The binder covers a mixed surface on a 3-hydroxyacyl-ACP dehydratase from Streptomycetaceae: an exposed strand edge, the helix beside it and several nearby loops. It is a 63-residue minibinder. All structures and binding outcomes here come from computation, and none has been measured.

Target: MTQHHPDPGDLLPYGYPALHVDRIVRHTPGALEAVKAVTYHELDSHLGSARPGRFPATLALESFLQACGLLVLQESEDAGGQLLIFGSARGVRVLGAVGAGELLVHNVELVDRDEETATFTGRSRAAGDGRVVLEVDRAITLIRPAGSLDAGAA

Starting binder: MKQKIIFRNADGSIKFEVEITFEFVDDENGLMTDEEKMAFLKLMQKEVKEYLDKVGSAEFINQ

Predicted structure:
């Protein structure tokens, strides 16, 4: 069975090097699985981490939030007409790490959505052994029509 | 950790503002230091600013 999903770079307003999701591998209503392949050049022992040779937790969390954004945009009737601003996250737990050659797998779920916000929960795991890297109790994004940023908008 | 983002029109008037709040749960493993948490906030500031600068300017106010 072949599932065809849009490339994350076509949906998100990010490109290299800000984009940290490589593929959407599964999408069902209200849930999405996406992956980030970690390369050697993305390891940064100078970001204040005591754990050299690891993908920084900051980028792992950013990657997770981008997966949340993909879920909203995949389920939007007008993805190009929406602006997502991630404003908060609660219950952020960093429980592990991944290194070069590993896949970071995000499983994110939409908990609630209205016209102005979307709320997510989820976790990220290493693909090989399934170890948990991140858990997030709630991530919240603001959803705005892209036209709301025009000079005449409130 | 809290941060306010003020996004402005070209004439300086406020288009919208939002408060960014990230609450990390420290655990016995200490896998994310205060320095790493601050680095994440700076990463978000940079990426949100770059994302929003296409249509105006963004301003960050730490709290």
């Amino acid at each position: 069975m072949t599932q065809h999903h849009p490339d994350p770079g076509d949906l998100l307003p990010y490109g290299y090097p800000a984009l940290h999701v490589d593929r959407i591998v599964r999408h069902t209503p209200g849930a999405l699985e996406a992956v980030k392949a970690v390369t050697y050049h993305e390891l940064d022992s100078h970001l204040g981490s005591a754990r050299p040779g690891r993908f920084p937790a900051t980028l792992a969390l950013e990657s997770f939030l981008q997966a949340c954004g993909l879920l909203v945009l995949q389920e939007s009737e007008d993805a190009g007409g929406q602006l997502l601003i991630f404003g908060s996250a609660r219950g952020v737990r960093v429980l592990g790490a991944v290194g070069a050659g590993e896949l970071l797998v995000h499983n994110v779920e939409l908990v609630d959505r209205d016209e102005e916000t979307a709320t997510f929960t989820g976790r990220s795991r290493a693909a090989g052994d399934g170890r948990v890297v991140l858990e997030v109790d709630r991530a919240i994004t603001l959803i705005r029509p892209a036209g709301s940023l025009d000079a005449g908008a409130a | 950790m809290k941060q306010k983002i003020i996004f402005r029109n070209a004439d300086g008037s406020i288009k919208f503002e939002v408060e960014i709040t990230f609450e990390f749960v420290d655990d016995e493993n200490g896998l994310m230091t205060d320095e790493e948490k601050m680095a994440f906030l700076k990463l978000m500031q940079k990426e949100v600013k770059e994302y929003l600068d296409k249509v105006g300017s963004a301003e960050f106010i730490n709290q």

At the start, the binder's second strand pairs with the target's backbone from G87 to V92, while its helix lies against target T58, L61, E62 and L65. Mutations always refer to the binder, and each trial builds on, and is compared with, the best design so far.

## Trial 1: Strand, loop and helix

What do T21I, L31I and Y51K do together? T21 pairs with target G87 and A89, L31 rests on target R51, V94 and L95, and Y51 on target P13 and L83. The score is about level, so the starting design stays. K51 gains hydrogen bonds to target Y14 and L84, but I21 loses the A89 pairing, perhaps an even trade.

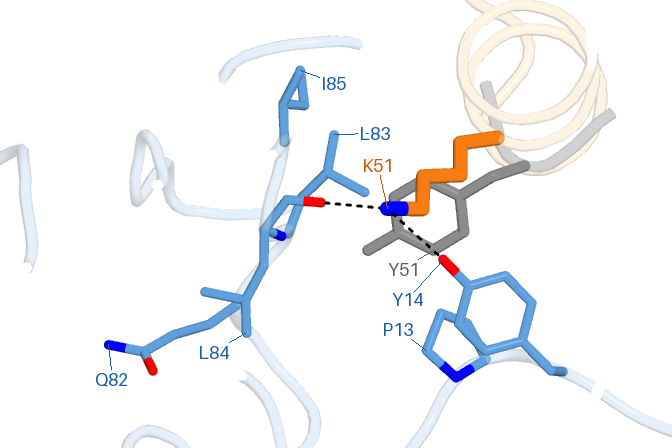
Y51K near target P13, Y14, L83 and L84, with the old side chain gray, the new one orange and target residues blue. These views use one predicted model apiece and draw its polar contacts as dashes; the text goes by what most predictions agree on, which may be fewer bonds.

## Trial 2: A helix alanine

Does A39E matter, when the alanine only grazes target T58? Predicted binding hardly moves, and the mutation is dropped. The glutamate is just as peripheral.

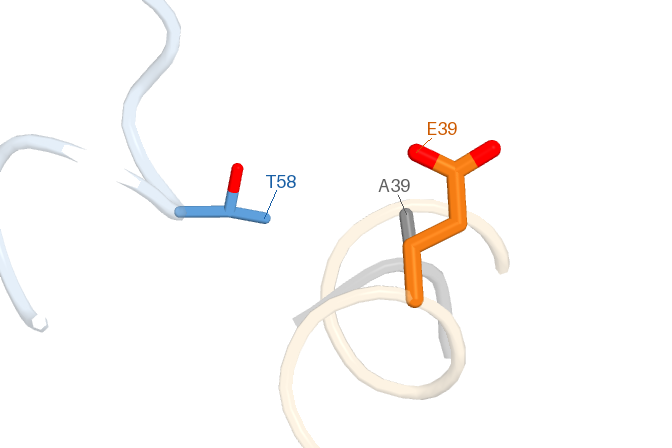
A39E beside target T58.

## Trial 3: Helix and tail

What if A39E comes with D53P, at a position with no steady target contact? This design is expected to be a stronger binder, and both mutations are kept. P53 only brushes target A151. Since A39E alone changed little, the proline probably makes the difference, perhaps by stiffening its loop.

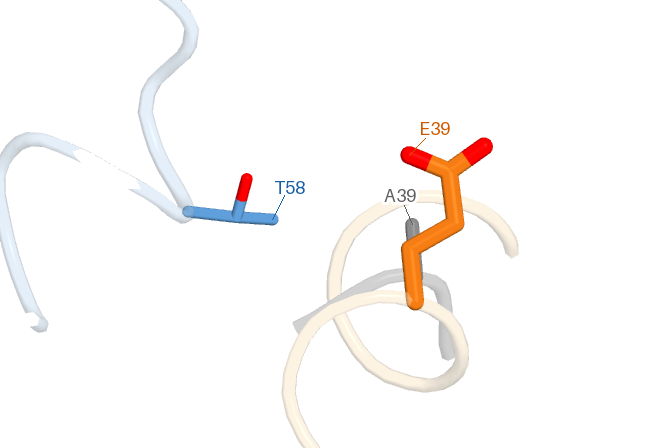
A39E and target T58.

## Trial 4: Positions 16 and 47

How do F16P and E47F fare? F16 lies against target R144 and L149, and E47 sits near the like charge of target E62. The pair is inferior by the score and is discarded. P16 has no lasting contact and F47 scarcely reaches E62, so lost packing may outweigh any relief from repulsion.

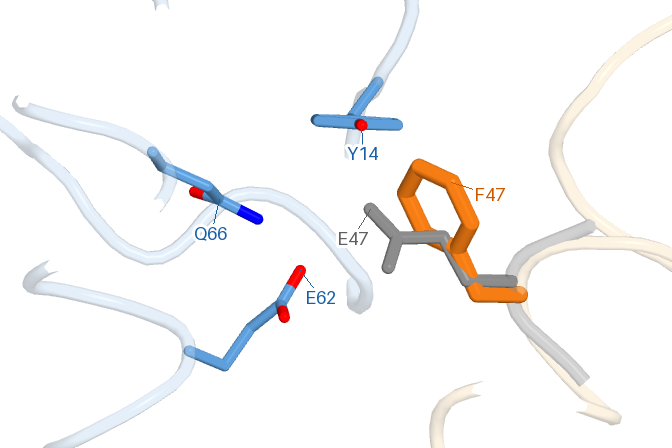
E47F with target Y14, E62 and Q66.

## Trial 5: Hydrophobic swaps

What about T21I, F22I and L52F? T21 bonds to the target strand, F22 covers target G87 to A89, and L52 touches target L83. The design is expected to bind about equally well and is not adopted. I22 shifts to target F86 and F52 adds target L149, rearranging the packing without evident gain.

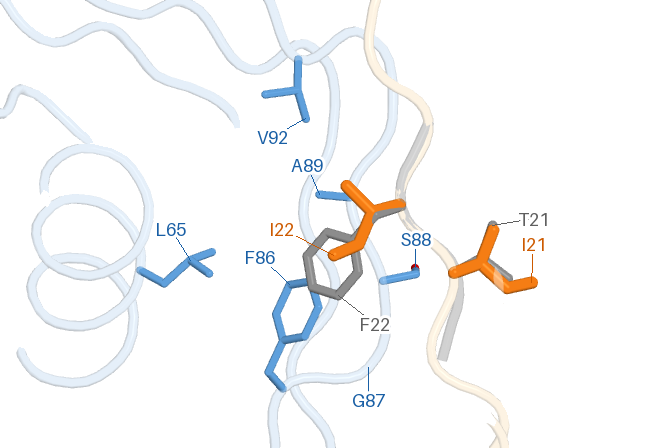
F22I and T21I along target F86 to A89.

## Trial 6: Positions 19, 24 and 52

What follows from E19H, F24L and L52V? E19 skims target S88, F24 contacts target L61 and V92, and L52 meets target L83. A weaker binder is expected, so none is kept. L24 loses L61 and V52 has no steady partner, suggesting that the shorter side chains cannot reach as far.

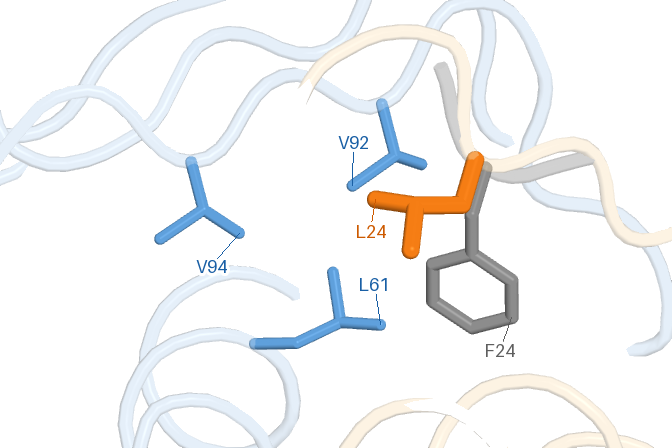
F24L among target L61, V92 and V94.

## Trial 7: Positions 22, 30 and 47

How does the design respond to F22I, G30S and E47K? F22 covers target G87 to A89, G30 has no steady contact, and E47 faces target E62. The result is superior by the score, and all three carry forward. I22 nestles against target F86, A89 and V92, while K47 forms a salt bridge with E62 and a hydrogen bond to target Y14. Either could help, but neither is isolated.

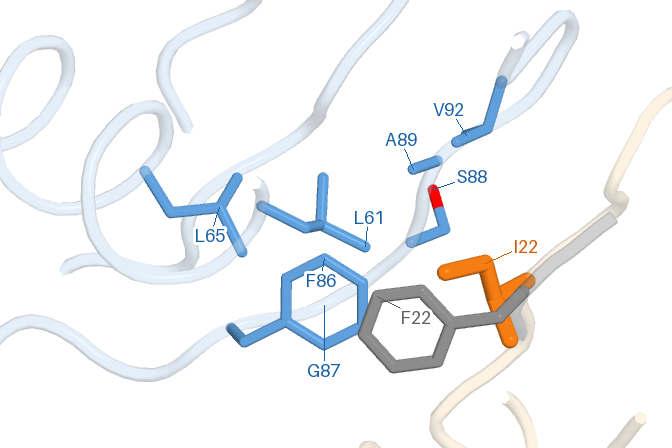
F22I near target L61, L65, F86, A89 and V92.

## Trial 8: Aromatics and an acid

What happens with K15Y, V25Y, L31E and E36W? K15 bonds to target D150 and A153, V25 and L31 lie along target G91 to G96, and E36 forms a salt bridge with target R51. This variant is expected to be a weaker binder and is set aside. The pose shifts, and although W36 finds the target helix, backbone bonds to target V92 and V94 disappear. That lost pairing is a likely cost.

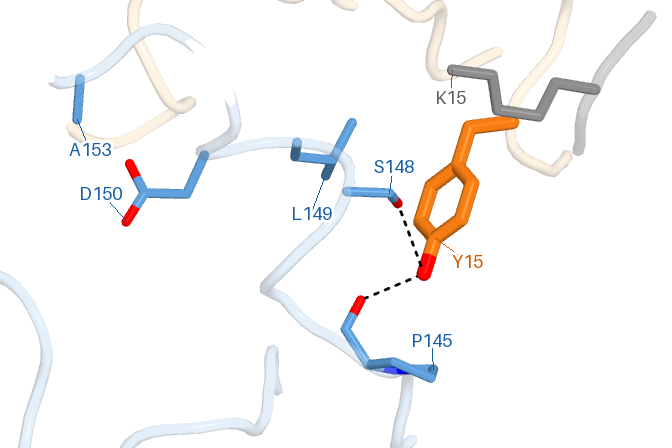
K15Y near target P145, S148, L149, D150 and A153.

## Trial 9: A strand threonine

What does T21I do alone, where threonine pairs with target G87 and A89? The score is essentially unchanged, and threonine stays. Isoleucine makes the same bonds, which use only the backbone.

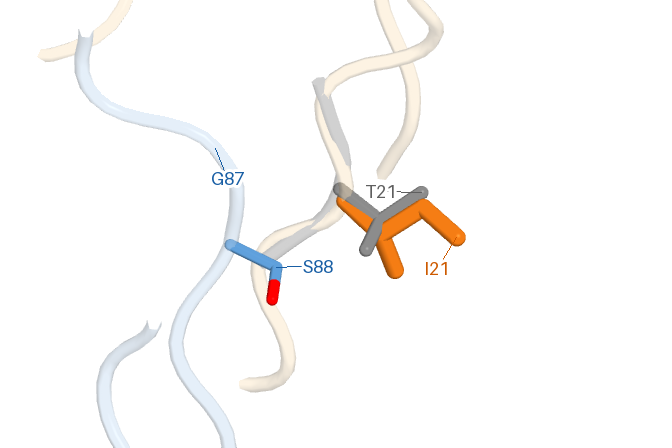
T21I beside target G87 and S88.

## Trial 10: Both strands and the helix

How do N9Q, E23V, F24I and F40L work out? N9 brushes the target's tail, E23 pairs with its strand, F24 touches target L61 and V92, and F40 spans target T58, L61, L65 and F86. The set is inferior by the score and is dropped. V23 keeps the pairing, but I24 has little contact and L40 misses L65 and F86. Losing two aromatic rings probably leaves the interface underfilled.

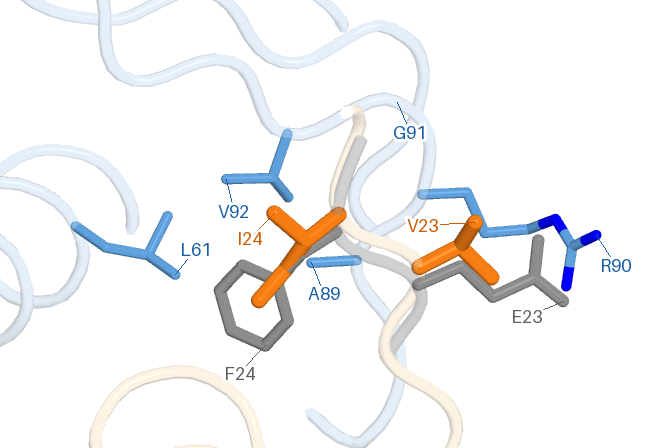
E23V and F24I with target L61 and A89 to V92.

## Trial 11: Loop and helix face

What comes of L31I, F40S and L43K? L31 lies on target V94 to G96, F40 on the target helix, and L43 against target E62. A far weaker binder is expected, and the trio is rejected. No reliable pose emerges, so any explanation is tentative, but serine would strip away the hydrophobic bulk of F40.

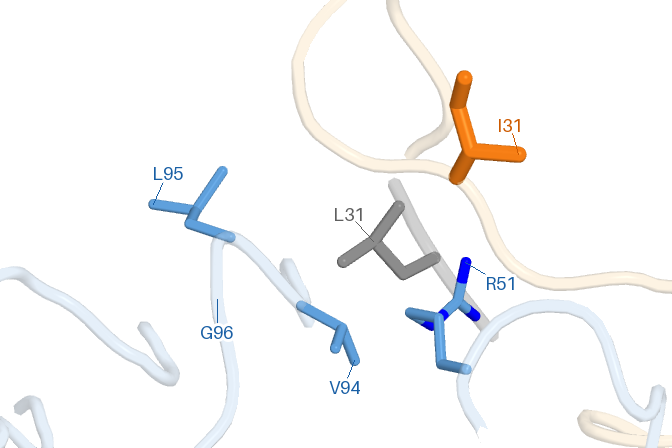
L31I with target R51, V94, L95 and G96.

## Trial 12: Positions 19, 31 and 51

What about E19T, L31I and Y51K? E19 grazes target G87, L31 holds target R51 and V94 to G96, and Y51 touches target Y14 and A18. The design is superior by the score, and all three are kept. I31 retains V94 to G96, while K51 moves to target L83 and bonds to the L84 backbone. These two mutations brought no net gain in trial 1, so E19T or the altered background may matter; the contacts do not say which.

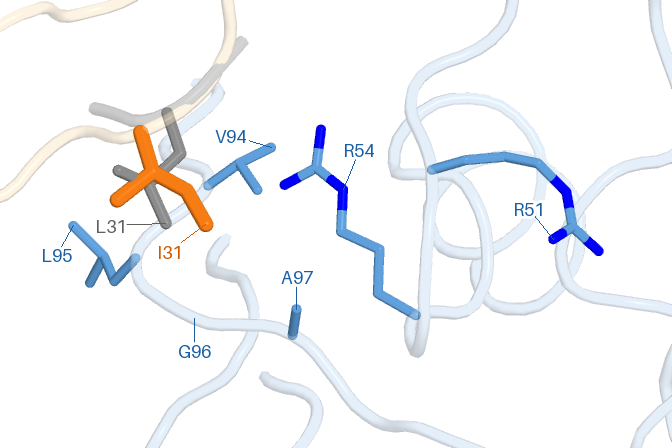
L31I near target R51, R54 and V94 to A97.

## Trial 13: Three loops and a strand

How do F16P, T21I, N29K and L52F combine? F16 contacts target I85 and L149, T21 pairs with the target strand, N29 skims target V94 and L95, and L52 just reaches L149. They are expected to make a stronger binder, now the best design so far. P16 loses its contacts, but F52 settles against target I85, L149 and A151. The new ring may take over the old one's job, which would help explain why F16P fared differently in trial 4.

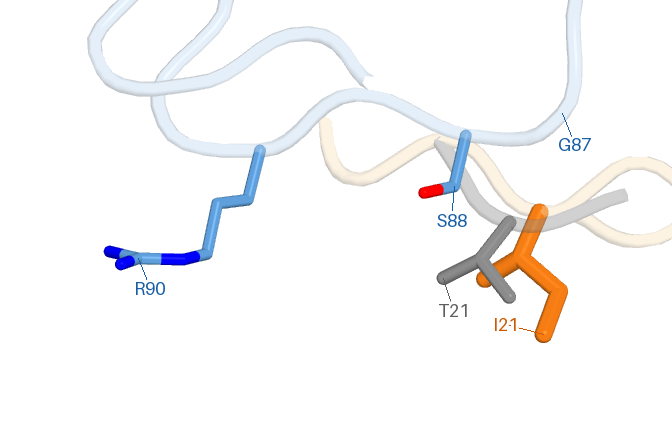
T21I near target G87, S88 and R90.

## Trial 14: Charge and size

What do E23K, I31A, L43E and F52I bring? E23 lies against target R90, I31 against target V94 to G96, L43 against target E62, and F52 against target I85, L149 and A151. The variant is far inferior by the score and is discarded. The model cannot place it with confidence. Like charges beside R90 and E62, plus two shrunken hydrophobic side chains, are plausible causes.

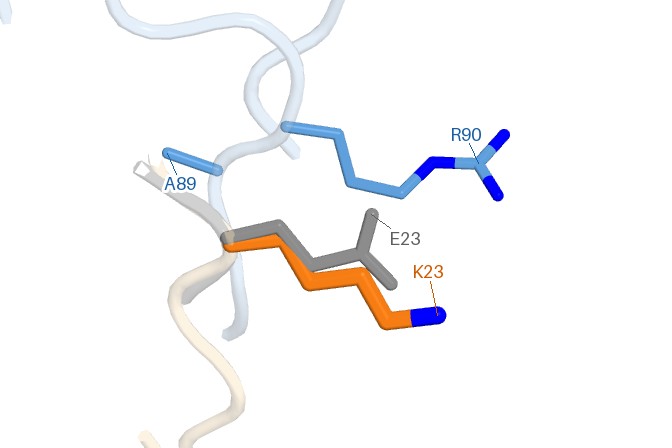
E23K with target A89 and R90.

## Trial 15: A loop aspartate

Does D27L change anything, when the aspartate hardly meets target R93? Expected binding is much the same, and D27 stays. Leucine does lie against R93, but this contact apparently adds little.

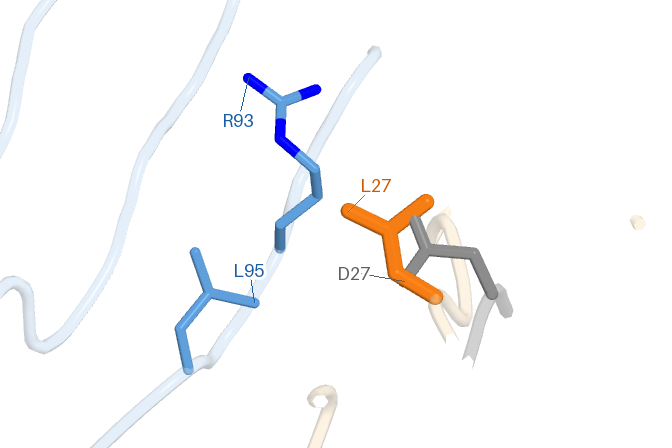
D27L near target R93 and L95.

## Trial 16: The paired strand

What about I21L and E23N, whose original residues pair with target G87, A89, G91 and V92? The score barely differs, and neither is kept. Both retain their backbone bonds, and N23 still touches target R90, so a negative charge seems unnecessary here.

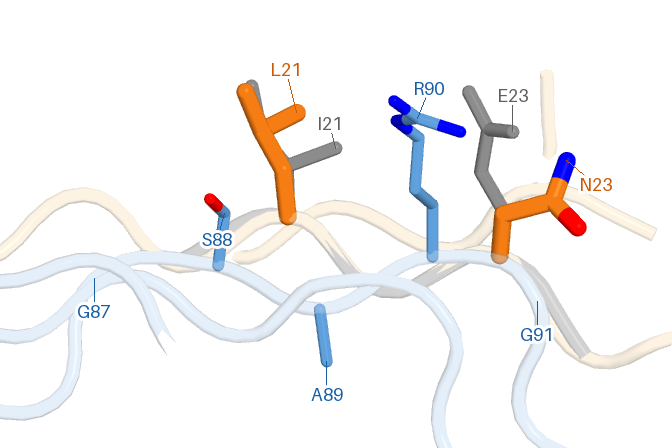
E23N and I21L along target G87 to G91.

## Trial 17: A ring and a charge reversal

How do I31F and K47E fare? I31 rests on target V94 to G96, and K47 forms a salt bridge with target E62. The design is about equal by the score and is not adopted. F31 keeps its backbone bonds but loses packing, and E47 again faces a like charge. New contacts from binder S30 and T33 may compensate, or this salt bridge may simply be dispensable.

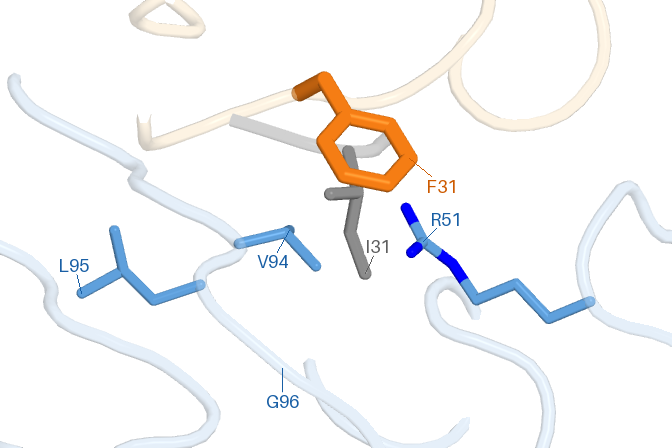
I31F near target R51, V94, L95 and G96.

## Trial 18: Positions 24, 31 and 40

What results from F24K, I31Y and F40L? F24 touches target V92, I31 the neighboring target loop, and F40 target T58, L61 and L65. This is expected to be a much weaker binder and is dropped. No dependable pose is found, though a charge in a hydrophobic spot and another lost ring are reasonable suspects.

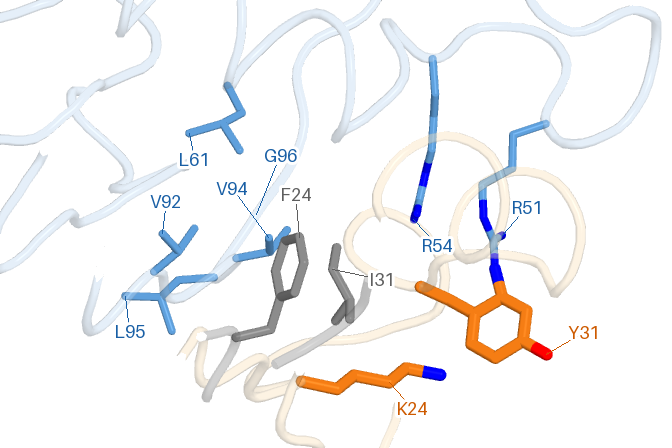
I31Y and F24K with target R51, L61, V92 and V94 to G96.

## Trial 19: A helix methionine

What does M44K do, where methionine leans on target F86? The design is expected to be a stronger binder, and the mutation is kept. K44 still touches F86 and adds a salt bridge with target E62. Lysine likely suits this spot because its hydrocarbon stem can pack while its charged tip meets the acid.

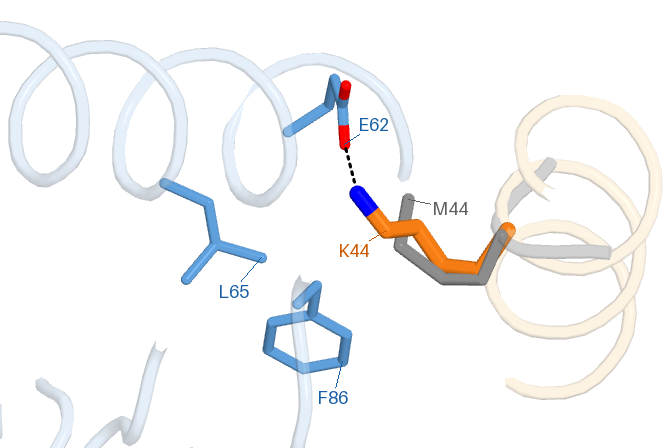
M44K with target E62, L65 and F86.

## What this target wants

The design from trial 19 is the best overall, far superior to the start by the score, with a confidently predicted interface.

Final binder: MKQKIIFRNADGSIKPEVTIIIEFVDDEKSIMTDEEKMEFLKLKQKKVKEKFPKVGSAEFINQ

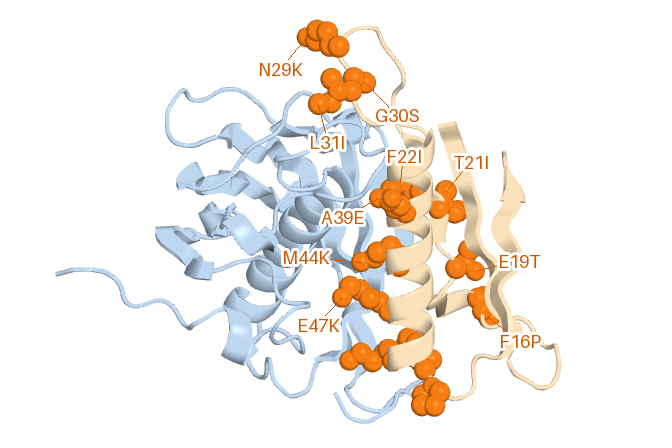
The final complex, with the target pale blue, the binder pale orange and side chains that differ from the start as orange spheres.

The predictions favor a strand, binder positions 21 to 25, paired with target G87 to V92, followed by a backbone bond from position 31 to target V94. Side chains at 21 and 23 have some freedom as long as the pairing holds.

They also favor hydrophobic bulk: F24 against target V92, F40 against target L61 and L65, an isoleucine or similar residue at 31, and, once F16 is gone, F52 against target I85 and L149. Every design that replaces F24 or F40 is predicted to bind more weakly, although other mutations always come along.

Near target E62, the predictions favor lysine at binder position 44, with weaker evidence for one at 47. They argue against shrinking the aromatic anchors, putting polar groups in their place or disturbing the strand pairing and, less certainly, against adding like charges beside target R90 and E62.